Reading mutations in a minibinder against 6-carboxy-5,6,7,8-tetrahydropterin synthase

The target is 6-carboxy-5,6,7,8-tetrahydropterin synthase: MNVCVTKAFTFDAAHNLTNYKGKCEALHGHTYRLEVTVCGTPNELENGLLMDFGDLKDLVNKEVLSKLDHSYLNDHFEQPSTELVAMWVFETLKPHVEKLGLVLTSVKLFETATSWVEIKADASRGD

The starting binder is: NLKEKKLIEMFRDFVNETEDLDGLVAFFYVLDKRYPQYENDPDVQELDRIAYAVEAYDNPSEGFKREKIRQLKILLRRFLAKVYRDQ

Predicted structure:
């Protein structure tokens, strides 16, 4: 069996998307919700903990939210779709989680309360 | 600075068009971080106080929302006008 921990975050950002004709669409500003899930086996528990929720919080704040929170996403992404931002979050966090001997299994980035993108680890590829 | 002036024009359009109180507050946070040289500007300091007040209330009345939207739009337009002129 796997043991997984999830931490949720919010951040505020604005963005534009470029349509297929190269024109900027209207600016959108809103609060995003981000959920990050890290997993391991029971053998990876230390004092009954897979990972301290505070350490996961500090990792995501340092490596992701320091760049994205309160930002105009187009400064960092040529096309800041929810999919591409979520992919960047996953790839950014993955090596840090792997250094702990754990697996980043899921990143969910909510565009609205009912609409989200999920980046899931591909176990068959070992990424 | 022509690229930044065009961006500020888009920012003004968003401020004029939105009626979303939480969206205006989120957008203020974006502008505050983007233009930190205005941190001591009286309008920016008032925007910060309004943002704090909006975040302190759960389920605000419609009257509270309309008044805060009105206040935020006035101050955000003034802030963006200063930034535009300084480009």

Nothing here is measured in the laboratory; structures and binding effects alike are computed predictions.

Does G23E, in helix 2, improve on the starting binder?

Prediction: No, binding is about the same. Binder Gly23 only grazes target Gly29. Glutamate rests against that residue, as binder Ala26 now does, but the added contact brings no clear benefit. The starting binder remains the parent, the best design so far, on which each candidate is built.

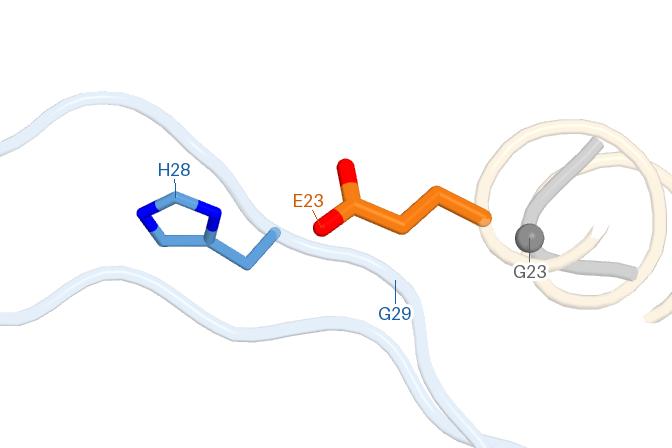
G23E near target His28 and Gly29, with the old side chain in gray, the new in orange and target residues in blue. The close-ups each come from a single predicted structure, whose polar contacts are dashed; the text counts only contacts that most of the models share.

Does a candidate with F14I in helix 1 and Y29L in helix 2 match, exceed or fall short of the parent's binding?

Prediction: It falls short. In the parent, Phe14 lies against target Leu27, and Tyr29 against target Asp12 and His70. Smaller side chains may cover these surfaces less well, but the candidate cannot be placed reliably, and neither mutation is tested alone.

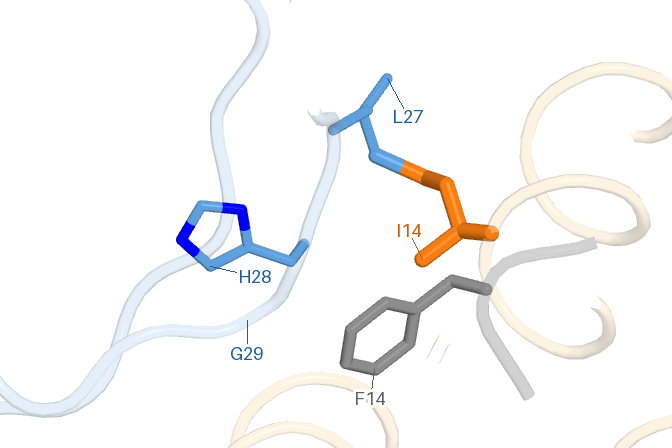
F14I beside target Leu27, His28 and Gly29.

With R34Y in helix 2, would the binder hold the target more firmly?

Prediction: No, less firmly. Binder Arg34 forms a salt bridge with target Asp75. The candidate's position on the target is uncertain, but neutral tyrosine cannot supply that charge pairing, which probably explains the loss.

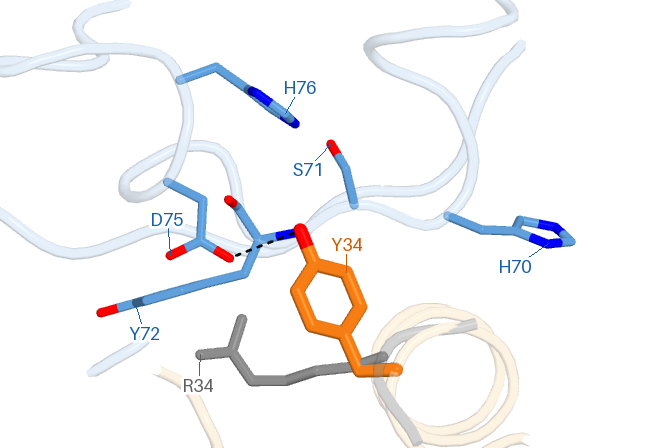
R34Y with target His70, Ser71, Tyr72, Asp75 and His76.

Are V30A and R34A, both in helix 2, worth making together?

Prediction: Probably not; binding is expected to fall sharply. Binder Val30 nestles among target Ala13, Ala14, His70, Ser71 and Tyr72. The alanines would shrink that packing and remove the bridge to target Asp75. No dependable model of the complex emerges, and each mutation's share is unknown.

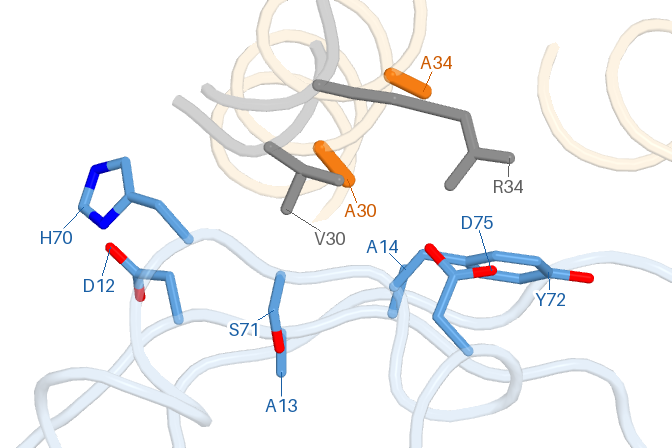
V30A and R34A among target Ala13, Ala14, His70, Tyr72 and Asp75.

Does E55R, in helix 3, improve binding?

Prediction: Yes, greatly. Binder Glu55 has no steady partner on the target, whereas Arg55 forms a salt bridge with target Asp12 and a hydrogen bond to target Thr31. Offering a positive charge to this acidic spot appears to far outweigh the loss of binder Lys33's hydrogen bond to the target Ser66 backbone. This candidate becomes the parent.

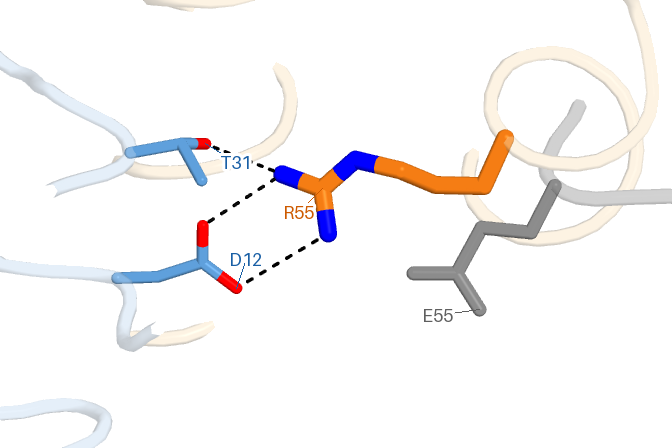
E55R with target Asp12 and Thr31.

Does V30T, in helix 2, retain the parent's binding, exceed it or fall short?

Prediction: It falls short. Threonine keeps valine's contacts with target Ala13, Ala14, His70 and Ser71 but loses Tyr72, while binder Tyr29 picks up target Asp12. The two side chains are similar in shape, so the likely cost is placing a hydroxyl where a methyl group fits.

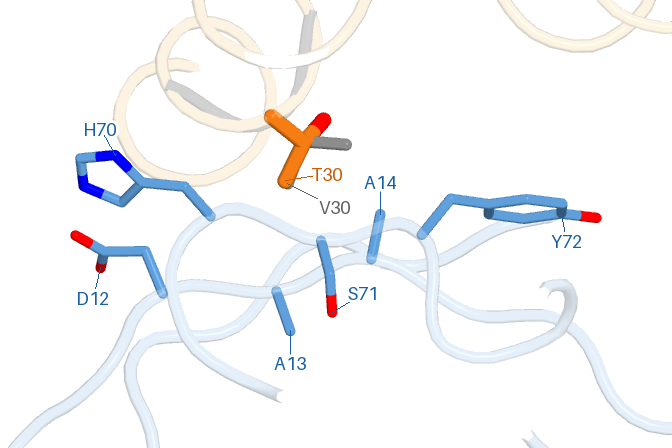
V30T among target Ala13, Ala14, His70, Ser71 and Tyr72.

Would F11E, in helix 1, give a firmer hold?

Prediction: No, a weaker one. Binder Phe11 lies against target Leu27 and Tyr72. Glutamate stays against Tyr72 and hydrogen-bonds to it but leaves Leu27, and binder Met10 loses target Asn16. New contacts from binder Phe14 and Phe27 do not compensate, suggesting that this patch prefers hydrophobic cover to a charge.

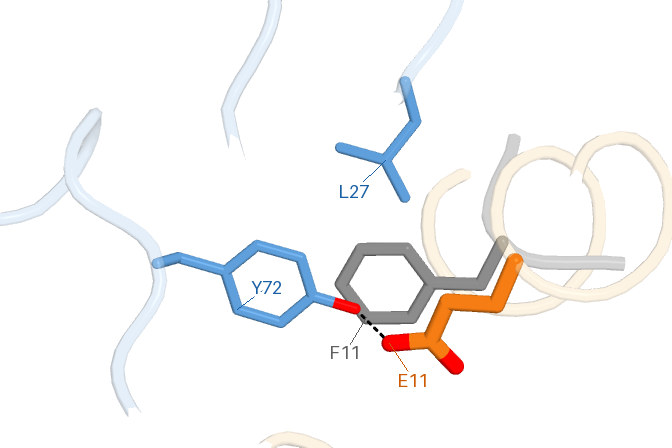
F11E beside target Leu27 and Tyr72.

Is it worth combining M10S in helix 1 with V30Q in helix 2?

Prediction: Probably not; a large drop is expected. Binder Met10 touches target Asn16, Leu27 and Tyr72, a span that serine is unlikely to cover. Glutamine may be too long and polar for the site that Val30 fills. Both ideas are tentative, since the mutations come together and the bound arrangement is unresolved.

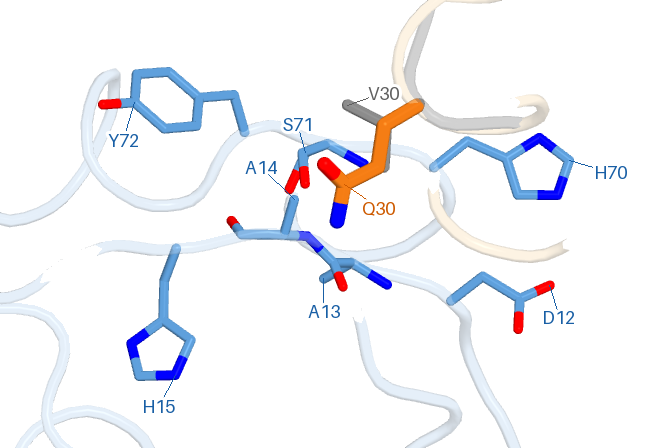
V30Q, laid onto the parent's pose, among target Ala13, Ala14, His70, Ser71 and Tyr72.

Is F27L, in helix 2, an improvement?

Prediction: Yes, binding improves. Binder Phe27 presses against target Leu27, while the new leucine only brushes that residue and target Ala14. Binder Phe14 gains target His28 and Gly29, and binder Phe11 loses target Tyr72. The leucine's own contacts do not explain the gain; perhaps its smaller bulk lets its neighbors settle. The parent now carries E55R and F27L.

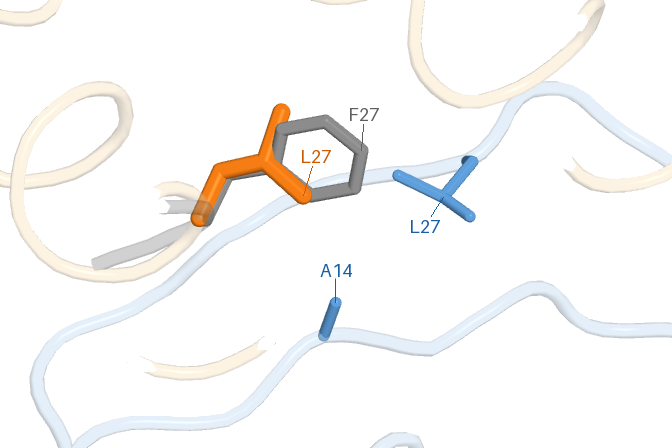
F27L near target Ala14 and Leu27.

With F14R in helix 1 and K33R in helix 2, does binding match, exceed or trail the parent's?

Prediction: It roughly matches. Binder Arg14 keeps phenylalanine's contact with target Leu27 but loses His28 and Gly29. Binder Arg33, like lysine, touches target His70 and hydrogen-bonds to the Asp69 backbone, and it adds a bond to the Ser66 backbone. With some new packing elsewhere, gains and losses may cancel. Neither mutation is kept.

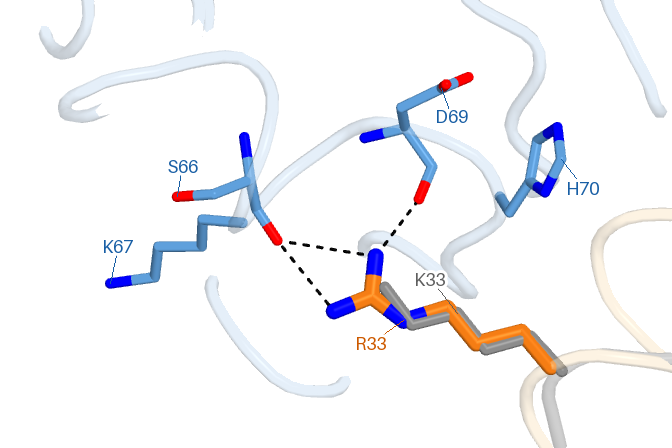
K33R with target Ser66, Lys67, Asp69 and His70.

Would F14R in helix 1 together with G23E in helix 2 make the binder hold more firmly?

Prediction: Yes, more firmly. Binder Arg14 lies along target Leu27 and His28, giving up Gly29. Binder Glu23 sits against that glycine and hydrogen-bonds to its backbone, which Gly23 did not. Binder Phe11 gains target Ala14 and binder Leu27 gains target Gly29, though binder Ala26 loses target His30. G23E made little difference in the starting binder, so the benefit may depend on the combination or on the changed parent. Both mutations are carried forward.

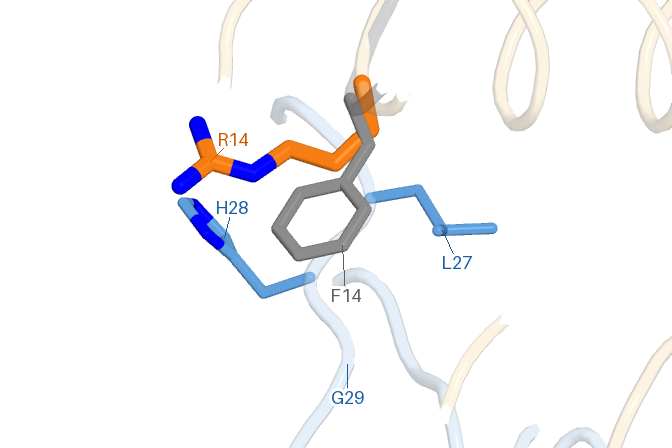
F14R beside target Leu27, His28 and Gly29.

Are L27D and Y29F, both in helix 2, worth adding?

Prediction: Probably not; binding is expected to weaken greatly. Binder Asp27 only skims target Leu27 and Gly29, where leucine rested on Gly29, and binder Glu23 loses its hydrogen bond. Binder Phe29 keeps tyrosine's contact with target His70 and adds Asp12. An unpaired charge near a nonpolar patch is a plausible cause, though Y29F may contribute.

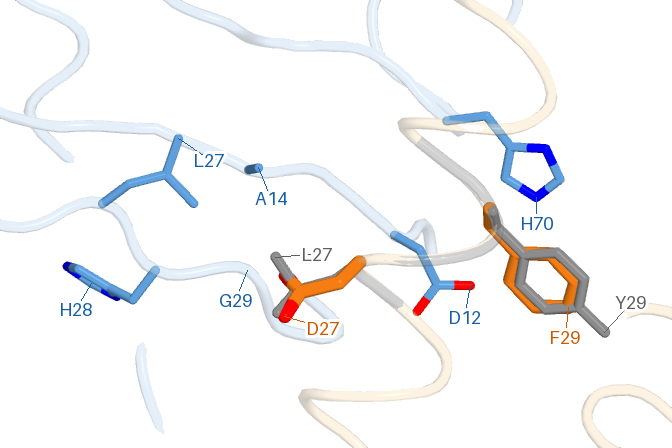
L27D and Y29F with target Asp12, Leu27, Gly29 and His70.

Do E23H and K33Y, both in helix 2, improve on the parent?

Prediction: No, they are a large step back. Binder His23 loses glutamate's hydrogen bond to target Gly29 and scarcely reaches the surface. Binder Tyr33 stays against target His70 but loses lysine's bond to Asp69, and binder Arg14 slips off target His28. Giving up both links to the target backbone may explain the fall.

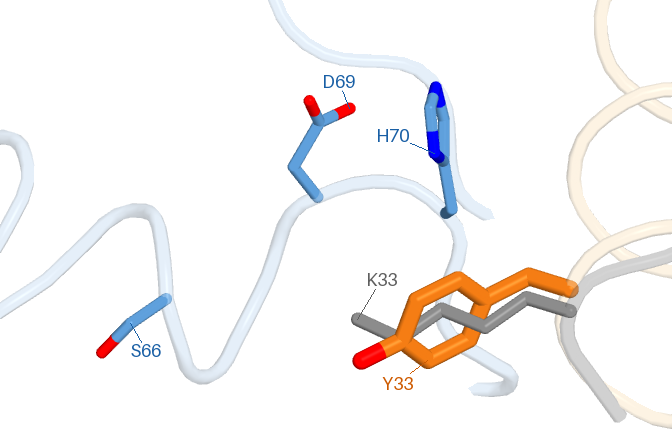
K33Y with target Ser66, Asp69 and His70.

Does a candidate with R14K in helix 1 and K33N in helix 2 retain, surpass or fall below the parent's binding?

Prediction: It retains it. Binder Lys14 touches target Leu27 and His28 as arginine does. Binder Asn33 stays against target His70 and hydrogen-bonds to its backbone in place of Asp69's. One backbone partner seems able to stand in for another. The parent is unchanged.

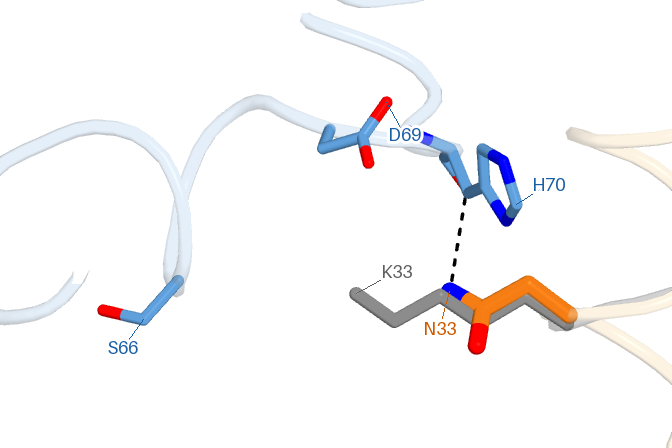
K33N with target Ser66, Asp69 and His70.

Would F11D in helix 1 and L27H in helix 2 tighten the binder's grip?

Prediction: No, they would loosen it greatly. The parent's Phe11 covers target Ala14 and Leu27, and its own Leu27 meets target Gly29. Polar replacements probably suit this nonpolar surface poorly, although there is no trustworthy structure to show their contacts.

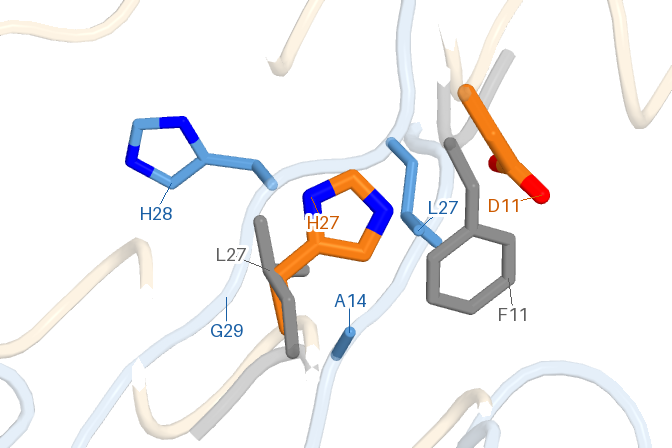
F11D and L27H near target Ala14, Leu27, His28 and Gly29.

Is V30G, in helix 2, worth making?

Prediction: Probably not; weaker binding is expected. Binder Gly30 makes a backbone-to-backbone hydrogen bond with target Tyr72, but all of valine's packing disappears. New contacts from binder Phe11 and Ala26 do not make up for it. Glycine probably leaves the site underfilled and may also destabilize the helix.

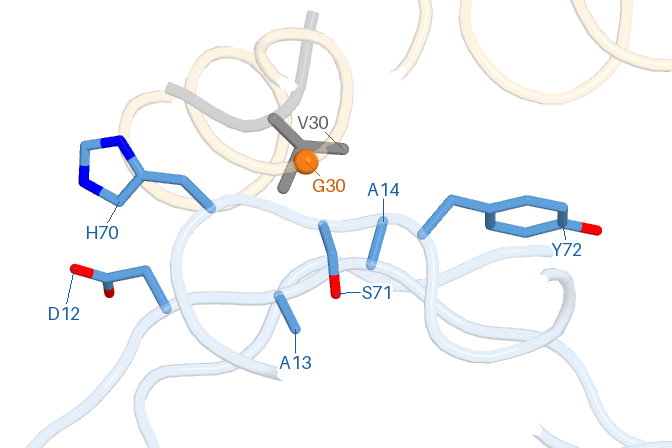
V30G among target Ala13, Ala14, His70, Ser71 and Tyr72.

Does R14L, in helix 1, improve binding?

Prediction: No, it worsens it. Leucine touches target Leu27 and His28 just as arginine does, so those contacts do not explain the result. Binder Phe11 loses target Ala14 and binder Leu27 loses target Gly29, which suggests a disturbance of neighboring packing.

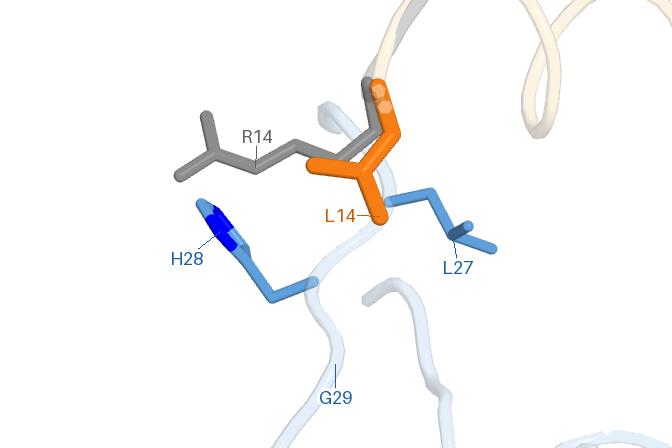
R14L beside target Leu27, His28 and Gly29.

With L7K and R14Q, both in helix 1, does binding equal, exceed or fall short of the parent's?

Prediction: It is about equal. Binder Lys7 rests on target Tyr72 as leucine does, and binder Gln14 keeps arginine's contacts with target Leu27 and His28. The carbon stems of these polar side chains may provide enough packing. Neither mutation is kept.

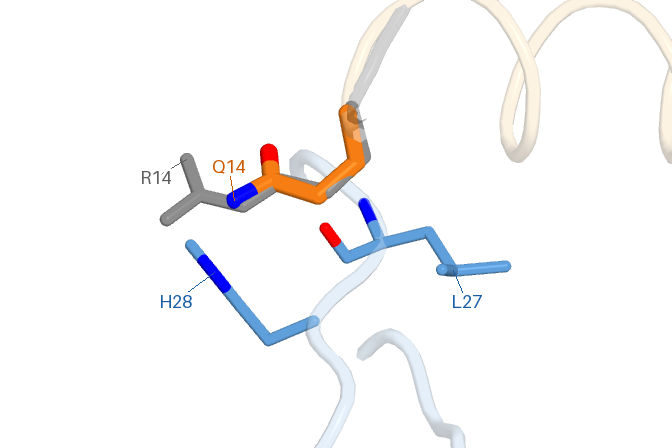
R14Q beside target Leu27 and His28.

The best design overall carries F14R, G23E, F27L and E55R, and is predicted to bind far better than the starting binder, with a confidently modelled interface: NLKEKKLIEMFRDRVNETEDLDELVALFYVLDKRYPQYENDPDVQELDRIAYAVRAYDNPSEGFKREKIRQLKILLRRFLAKVYRDQ

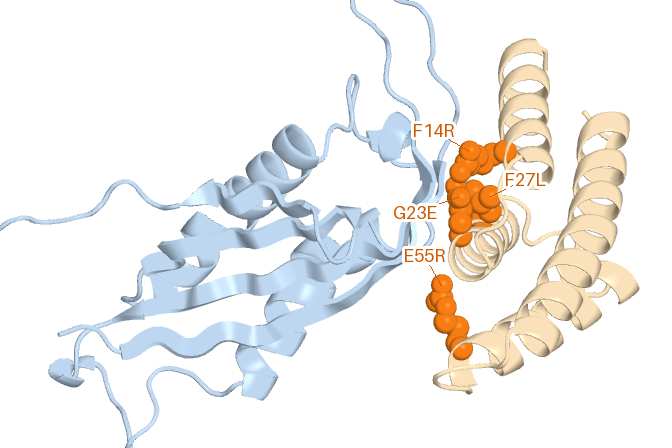
The final complex, with the target in pale blue, the binder in pale orange and the side chains that differ from the start as orange spheres.

The predictions favor a hydrophobic center with charge pairs around it. Binder Val30 fits among target Ala13, Ala14, His70, Ser71 and Tyr72, and both threonine and glycine do worse there. Binder Phe11 covers target Ala14 and Leu27, with binder Met10 alongside, and leucine is preferred to phenylalanine at binder position 27. Arginines at binder positions 34 and 55 pair with target Asp75 and Asp12, respectively, the latter giving the largest predicted gain.

Hydrogen bonds to the target backbone also appear favored, from binder Glu23 and from lysine, arginine or asparagine at position 33. At binder position 14, arginine beats leucine, and paired mutations suggest that lysine or glutamine also serves.

The predictions argue against putting acidic or polar groups in the center, shrinking Val30 or removing Arg34's charge. Aspartate or histidine at position 27, and the loss of the ring at position 29, are also suspect, although each appears only alongside another mutation.